Interviewer: The target is a BON domain-containing protein from Pirellulaceae, possibly just one domain of it, with this sequence: MLHLPGEPAVAEKPMVVQKPVNDSVNNEIDQLRRDILCKFEASSYRQLRGIDVTVGDIGAVELRGEMESYYLRQMAYQTAIETPGVDKVTDRITVRSC

The starting design is a 76-residue minibinder: NPFFYFPIHNPDFGYLLYLLSQYALKNPKVSLKKLIKIAKKKYPEFSEEELREVIKQFFKGDPKLKKIFEKIEKNN

The two are predicted to dock like this:
């Protein structure tokens, strides 16, 4: 008598999972973020690998981190803005200059 | 040093510095004076001394550019 109607209502087909309608936008954002990170990883400038990348709608990209030089900050900006799908880059990288 | 920091964080100014660095790598006989004149034409609000220091700090951020800066500083 303890058969709970709600518990086994999970009789639906567990092997089929439908994605929410907005998953394609999130996939594009995730892919663009990965594309930028891949370019940073491939860079000869090892410090670019420590940059935090946030991607929003419509190709908006934000970069955060700390670089040892303004040259490295500029290289990060150029790498991001040249990535296909990027519309604008907000550079929030700080530079430790002596 | 705010003026030192401010020009380099402008993306358009940073792109000019990047282009100047690539030019110097390809043309090691260029003079620093010429690079300063190019920057001054685009950004006349900065003094030549300010532009020299900004270029110097930019080039010091990479070992190859640091070496090229020492050379172009001596070129006429």
């Amino acid at each position: 008598m303890l058969h709970l109607p709600g518990e086994p209502a999970v009789a639906e087909k567990p092997m089929v999972v439908q994605k929410p309608v907005n998953d394609s936008v999130n996939n594009e954002i995730d892919q663009l973020r990965r594309d930028i990170l891949c370019k940073f990883e491939a860079s000869s400038y090892r410090q670019l690998r420590g940059i935090d990348v946030t991607v929003g709608d419509i190709g908006a990209v934000e970069l955060r981190g700390e670089m040892e030089s303004y040259y490295l900050r500029q290289m990060a900006y150029q790498t991001a803005i040249e990535t296909p799908g990027v519309d604008k880059v907000t550079d929030r990288i700080t530079v430790r200059s002596c | 040093n705010p003026f030192f920091y401010f020009p380099i964080h402008n993306p358009d100014f940073g792109y000019l510095l990047y282009l100047l660095s690539q030019y110097a790598l390809k043309n090691p006989k260029v003079s620093l004076k010429k690079l300063i004149k190019i920057a001054k034409k685009k950004y006349p609000e900065f003094s030549e001394e300010e532009l020299r220091e900004v270029i110097k700090q930019f080039f010091k951020g990479d070992p190859k550019l640091k070496k090229i800066f020492e050379k172009i500083e001596k070129n006429n």

Which part of the target are we looking at?

Designer: A mostly helical patch made of Y70, Y71, L72, R73, Q74, M75 and Q78, along with the loop residues Y45, E68 and S69. The starting design has no reliably predicted position on the target. Every structure here is computed, and every effect on binding is a judgment drawn from a predicted interface, not a measurement.

Interviewer: What does G14L/S21A/F46Y do to the binder?

Designer: The predicted effect is large and positive, and this variant becomes the best design so far. The binder now takes a defined position. In its second helix, A21 rests against target Y71 and L14 grazes target R73 and Q74, while Y46, in a loop, makes no lasting contact. Alanine may suit an aromatic neighbour better than serine does, and replacing glycine may steady the helix, but the substitutions arrive together, so none can take the credit.

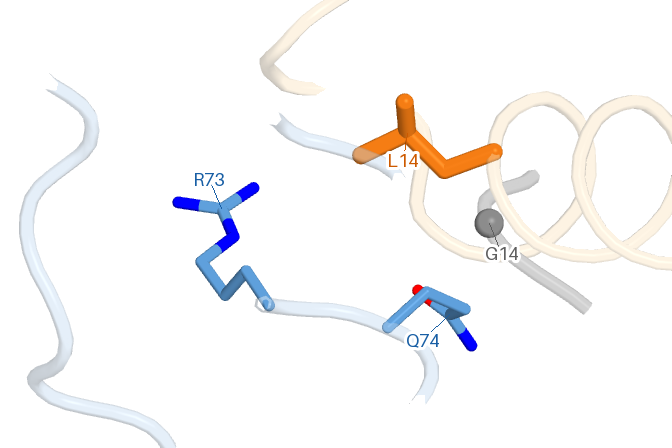
G14L beside target R73 and Q74, with the old side chain in gray, the new one in orange and target residues in blue. The close-ups each come from a single predicted structure, whose polar contacts are dashed; the text goes by what most predictions agree on, which may be fewer bonds.

Interviewer: Building on that, how does F6K/F58R/L65D fare?

Designer: It scores far below the best design so far and is dropped. Beforehand, binder F58 in helix 4 lies against target Y70 and Y71, L65 in helix 5 meets Y71, and F6 in helix 1 has no consistent contact. Afterwards, the binder cannot be placed reliably. Putting charges where nonpolar groups cover the target's tyrosines is a plausible cause, though the individual effects are not separated.

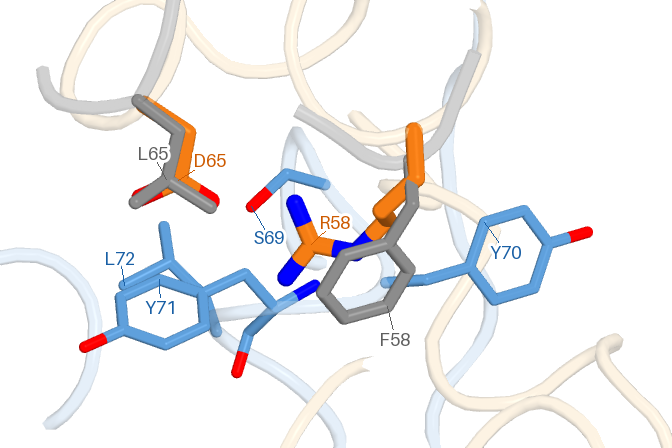
F58R and L65D overlaid on the earlier design's pose, near target S69, Y70, Y71 and L72.

Interviewer: What about Y18K, in helix 2?

Designer: The modelled interaction gets much weaker, so Y18 stays. This binder tyrosine spreads across target Y71, Q74, M75 and Q78, and with lysine there is no convincing complex. A flexible, charged chain probably cannot replace the broad surface of the ring.

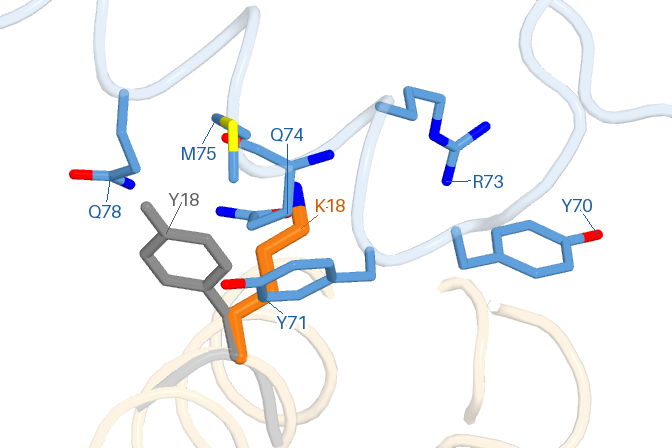
Y18K overlaid on the earlier pose, with target residues including Y71, Q74, M75 and Q78.

Interviewer: And Q22F, one turn along that helix?

Designer: It underperforms by a wide margin in silico and is set aside. Binder Q22 forms a hydrogen bond with target Y71. Phenylalanine's side chain cannot make that bond, and the variant has no settled position. Either the missing bond or the added bulk could be responsible.

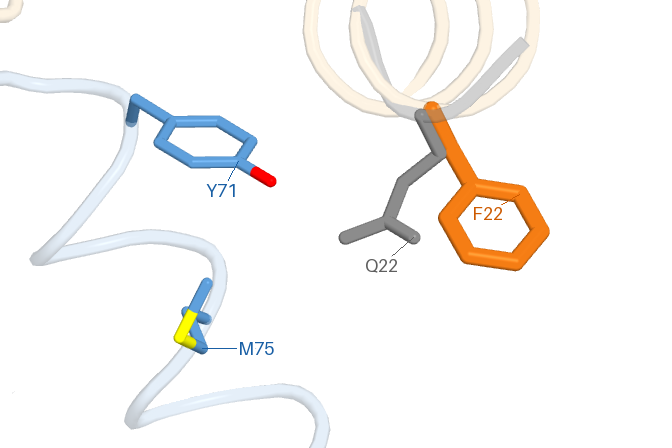
Q22F overlaid on the earlier pose, next to target Y71 and M75.

Interviewer: How does Q22M compare?

Designer: It also scores far below the best design so far, so glutamine remains. Methionine only brushes target Y71 and M75. Elsewhere, binder F3 loses contact with target Y70, and binder D62 loses both its hydrogen bond and its packing with target S69. Methionine is close to glutamine in size, so the lost polar group is the simpler explanation for both substitutions here.

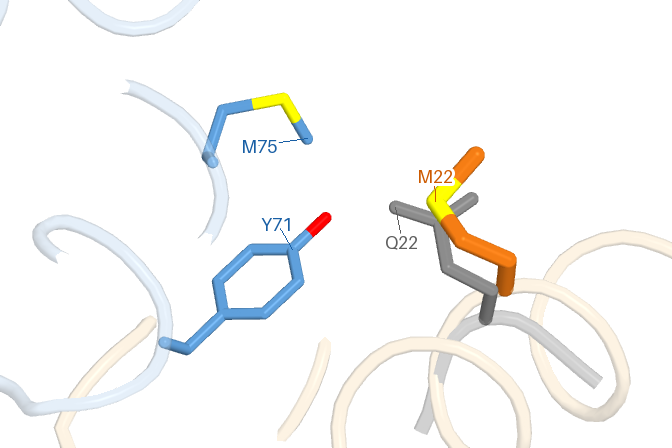
Q22M with target Y71 and M75.

Interviewer: What happens with Y18L?

Designer: The predicted effect is strongly negative, and the substitution is not kept. The tyrosine's contacts with target Y71, Q74, M75 and Q78 give way to an uncertain placement. Leucine is nonpolar and favors helices, so lysine's charge is unlikely to be the whole problem at this position. Reach and shape seem to matter.

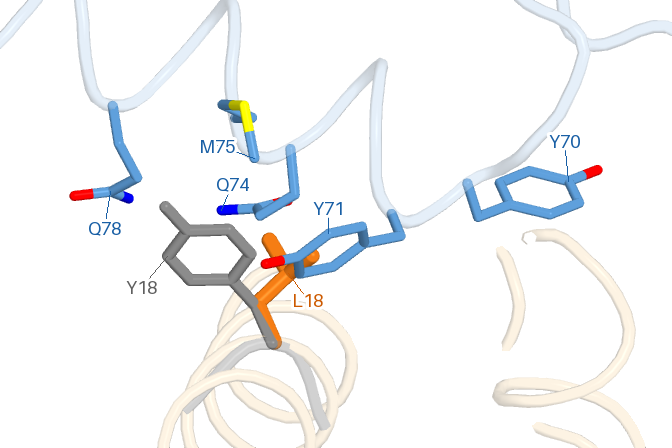
Y18L overlaid on the earlier pose, among target Y70, Y71, Q74, M75 and Q78.

Interviewer: K64E reverses a charge in helix 5. What is the result?

Designer: It outperforms the best design so far in silico and takes its place. Binder K64 simply leans against target Y45, whereas E64 makes a hydrogen bond to it. A carboxylate is a good acceptor for a tyrosine hydroxyl, which may explain the gain. Binder L25 also comes into contact with target Y71, so a shift in seating could contribute.

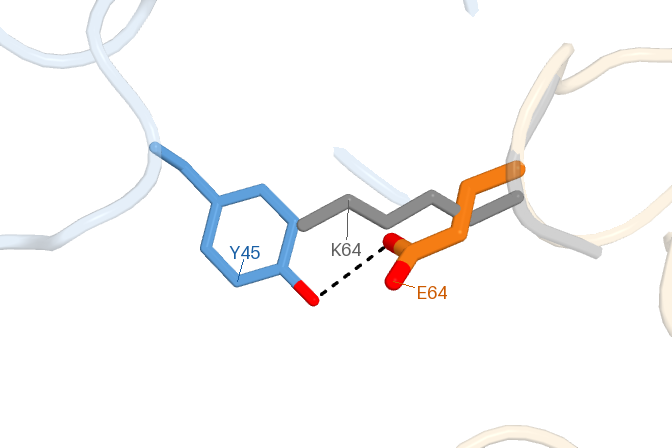
K64E beside target Y45.

Interviewer: With E64 in place, what does P7A do?

Designer: The modelled interaction gets stronger, and A7 is carried forward. Neither proline nor alanine at this position in helix 1 touches the target consistently. Elsewhere, however, binder F4 now meets target Y70, and binder L14 settles against target Q74. Proline restricts the backbone and lacks the amide hydrogen used in helical bonding, so replacing it may help the helix present nearby residues.

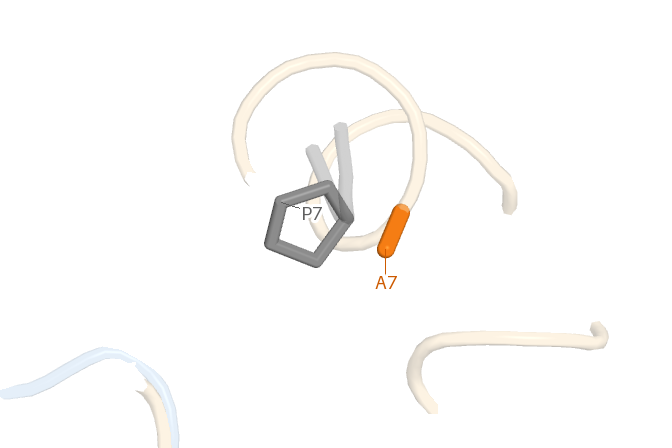
P7A in the binder, with no target residue near enough to be drawn.

Interviewer: How about F4Y/Y18I/F58M?

Designer: That variant scores far below the best design so far and is discarded. All three original residues touch the target: F4 at Y70, F58 at Y70 and Y71, and Y18 across its patch from Y71 to Q78. With the replacements, no dependable arrangement emerges. The other results at position 18 make Y18I a suspect, but F4Y and F58M cannot be judged separately.

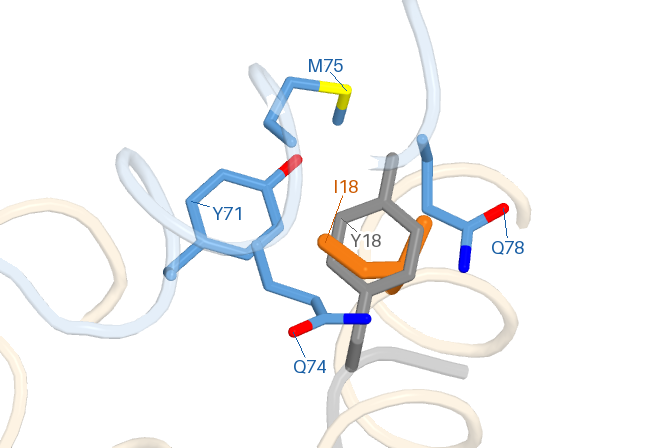
Y18I with target Y71, Q74, M75 and Q78.

Interviewer: What does Y18N give?

Designer: A large negative predicted effect, so the design is unchanged. Asparagine offers a polar group, but it is probably too short to span target Y71, Q74, M75 and Q78 as tyrosine does. The binder again lacks a well-defined position.

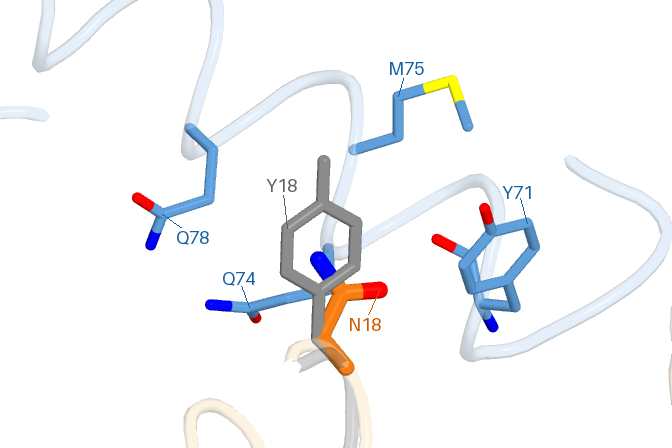
Y18N overlaid on the earlier pose, facing target Y71, Q74, M75 and Q78.

Interviewer: And Y18K, now that the binder carries A7 and E64?

Designer: It underperforms heavily in silico here too and is rejected. Trading the ring that covers the target helix for lysine once more leaves the complex unresolved. The gains elsewhere apparently do not compensate for losing that tyrosine.

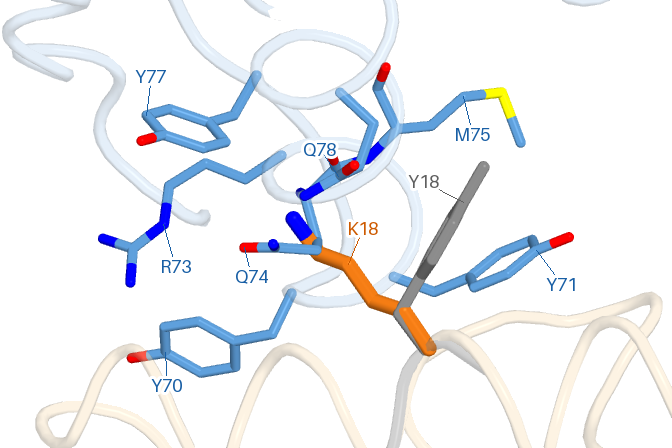
Y18K overlaid on the earlier pose, with target residues including Y71, Q74, M75, Y77 and Q78.

Interviewer: What about L14K?

Designer: The modelled interaction becomes far weaker, and leucine is retained. Binder L14 sits against target Q74, while the lysine variant has no trustworthy placement. Target R73 is nearby, so charge repulsion is one possibility, and the loss of a compact nonpolar contact is another.

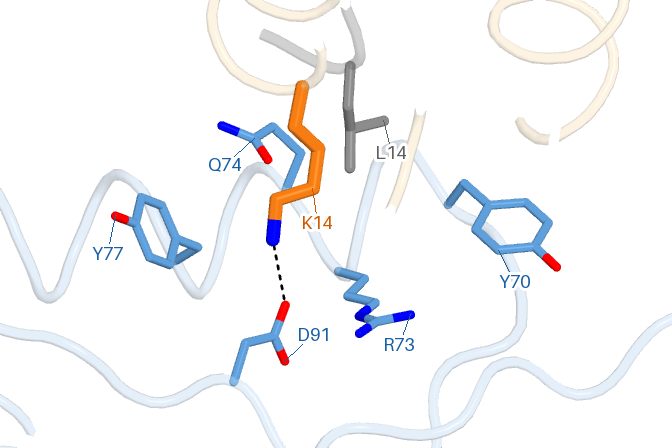
L14K near target Y70, R73, Q74, Y77 and D91.

Interviewer: In helix 1, how does I8E turn out?

Designer: It scores about level with the best design so far, which keeps I8. Isoleucine lies against target Y70, and glutamate preserves that contact while adding a hydrogen bond to the same residue. Meanwhile, binder L14 loses its contact with target Q74. The changes may offset each other, or both may be minor. An extra hydrogen bond does not guarantee a predicted gain.

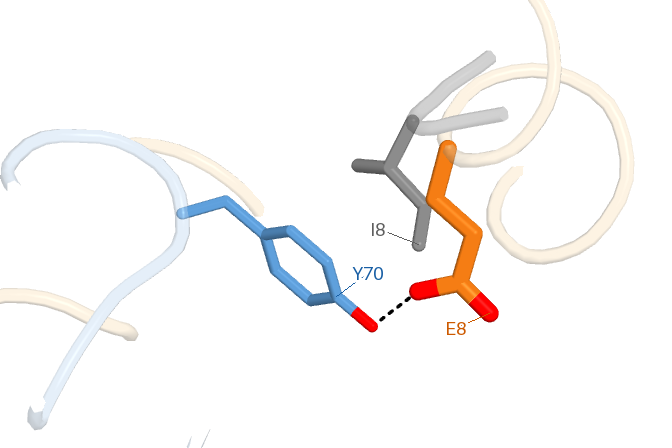
I8E beside target Y70.

Interviewer: What is the effect of Y15Q/A21F/D62T?

Designer: The predicted effect is sharply negative, and none of the three is adopted. Originally, binder Y15 touches target Q78, A21 sits against target Y71, and the loop residue D62 hydrogen-bonds to target S69 while contacting S69 and Y71. The variant finds no clear position. Phenylalanine could crowd the space alanine fills, and the other substitutions could remove useful contacts, but their shares are unknown.

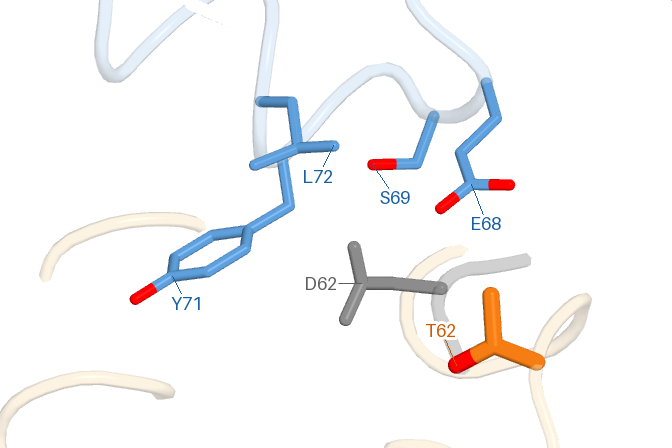
D62T overlaid on the earlier pose, near target E68, S69, Y71 and L72.

Interviewer: How does L14F do?

Designer: It scores far below the best design so far, so L14 stays. Phenylalanine keeps leucine's contact with target Q74 and also reaches target Y70, so the contacts do not explain the drop. Taken with L14K, it suggests that this position prefers a moderately sized aliphatic side chain.

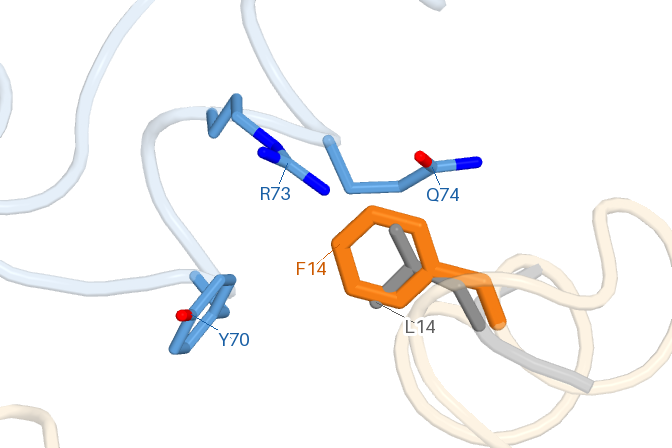
L14F with target Y70, R73 and Q74.

Interviewer: And D62G?

Designer: The modelled interaction gets weaker, though less drastically, and aspartate is kept. Glycine only skims target S69, giving up the hydrogen bond there and the contact with target Y71. Binder E64 gains a hydrogen bond to S69 and contacts with target Y71 and L72, but loses its bond to target Y45. That rearrangement may partly fill the gap, while glycine could also loosen the loop.

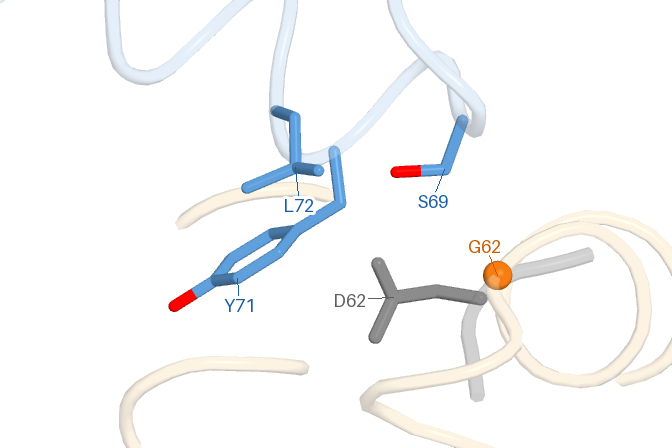
D62G near target S69, Y71 and L72.

Interviewer: What comes of Y15D, in helix 2?

Designer: It greatly underperforms in silico and is not carried forward. Binder Y15 rests against target Q78, and aspartate replaces that packing with a hydrogen bond to Q78. The ring's surface seems to be worth more than the bond, perhaps because a carboxylate must shed favorable contacts with water to enter an interface.

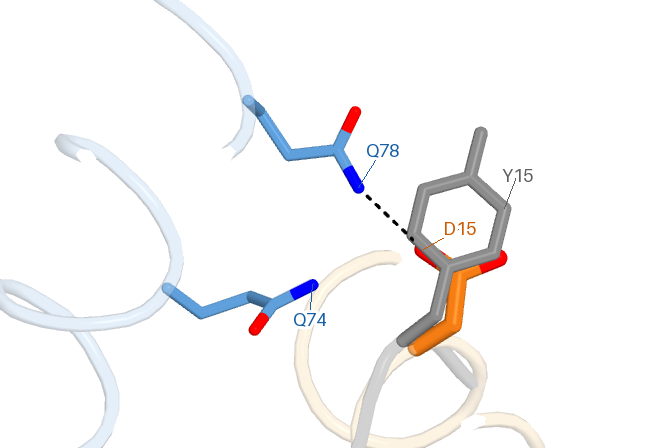
Y15D beside target Q74 and Q78.

Interviewer: What about I8K?

Designer: The predicted effect is roughly neutral, and isoleucine remains. Lysine lies against target Y70 as isoleucine does, while the contact between binder L14 and target Q74 disappears, as it does with I8E. Since either charge is tolerated, the side chain's hydrocarbon portion may be all that Y70 needs here.

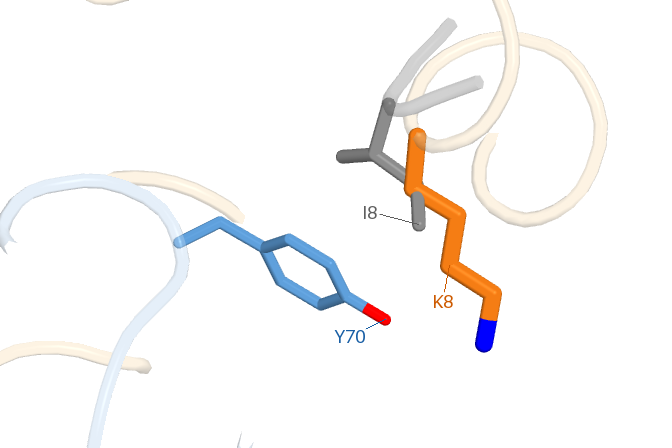
I8K beside target Y70.

Interviewer: Which design is the best overall?

Designer: The one carrying P7A/G14L/S21A/F46Y/K64E. It scores far above the starting design, and its interface is predicted with confidence. Its sequence is: NPFFYFAIHNPDFLYLLYLLAQYALKNPKVSLKKLIKIAKKKYPEYSEEELREVIKQFFKGDPELKKIFEKIEKNN

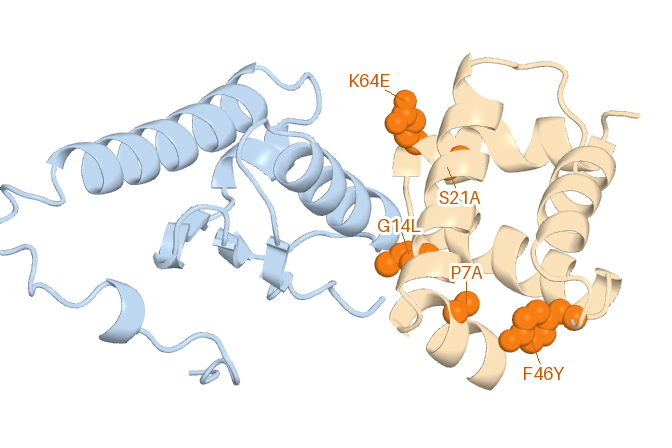
The whole final complex, with the target in pale blue, the binder in pale orange and the side chains that differ from the start as orange spheres.

Interviewer: So what does this target want from a binder?

Designer: The predictions favor a largely nonpolar cover over target Y70 and Y71. Binder F4, I8 and F58 meet Y70, while Y18, A21, L25, F58 and L65 gather around Y71. Helix 2 carries much of the interface, and the clearest preferences are there: tyrosine at 18, tyrosine at 15 against target Q78, and leucine at 14 beside target Q74. A small residue at 21 and hydrophobic ones at 58 and 65 also look suitable, though that evidence comes only from combined substitutions.

Around this core, the predictions favor specific hydrogen bonds, from binder Q22 to target Y71, D62 to target S69 and E64 to target Y45, with binder P63 resting against target E68. They also prefer alanine to proline at position 7, while position 8 accepts either charge. They argue against lysine, leucine or asparagine at 18, nonpolar replacements at 22, lysine or phenylalanine at 14, glycine at 62, and exchanging the ring at 15 for aspartate, even though that adds a hydrogen bond.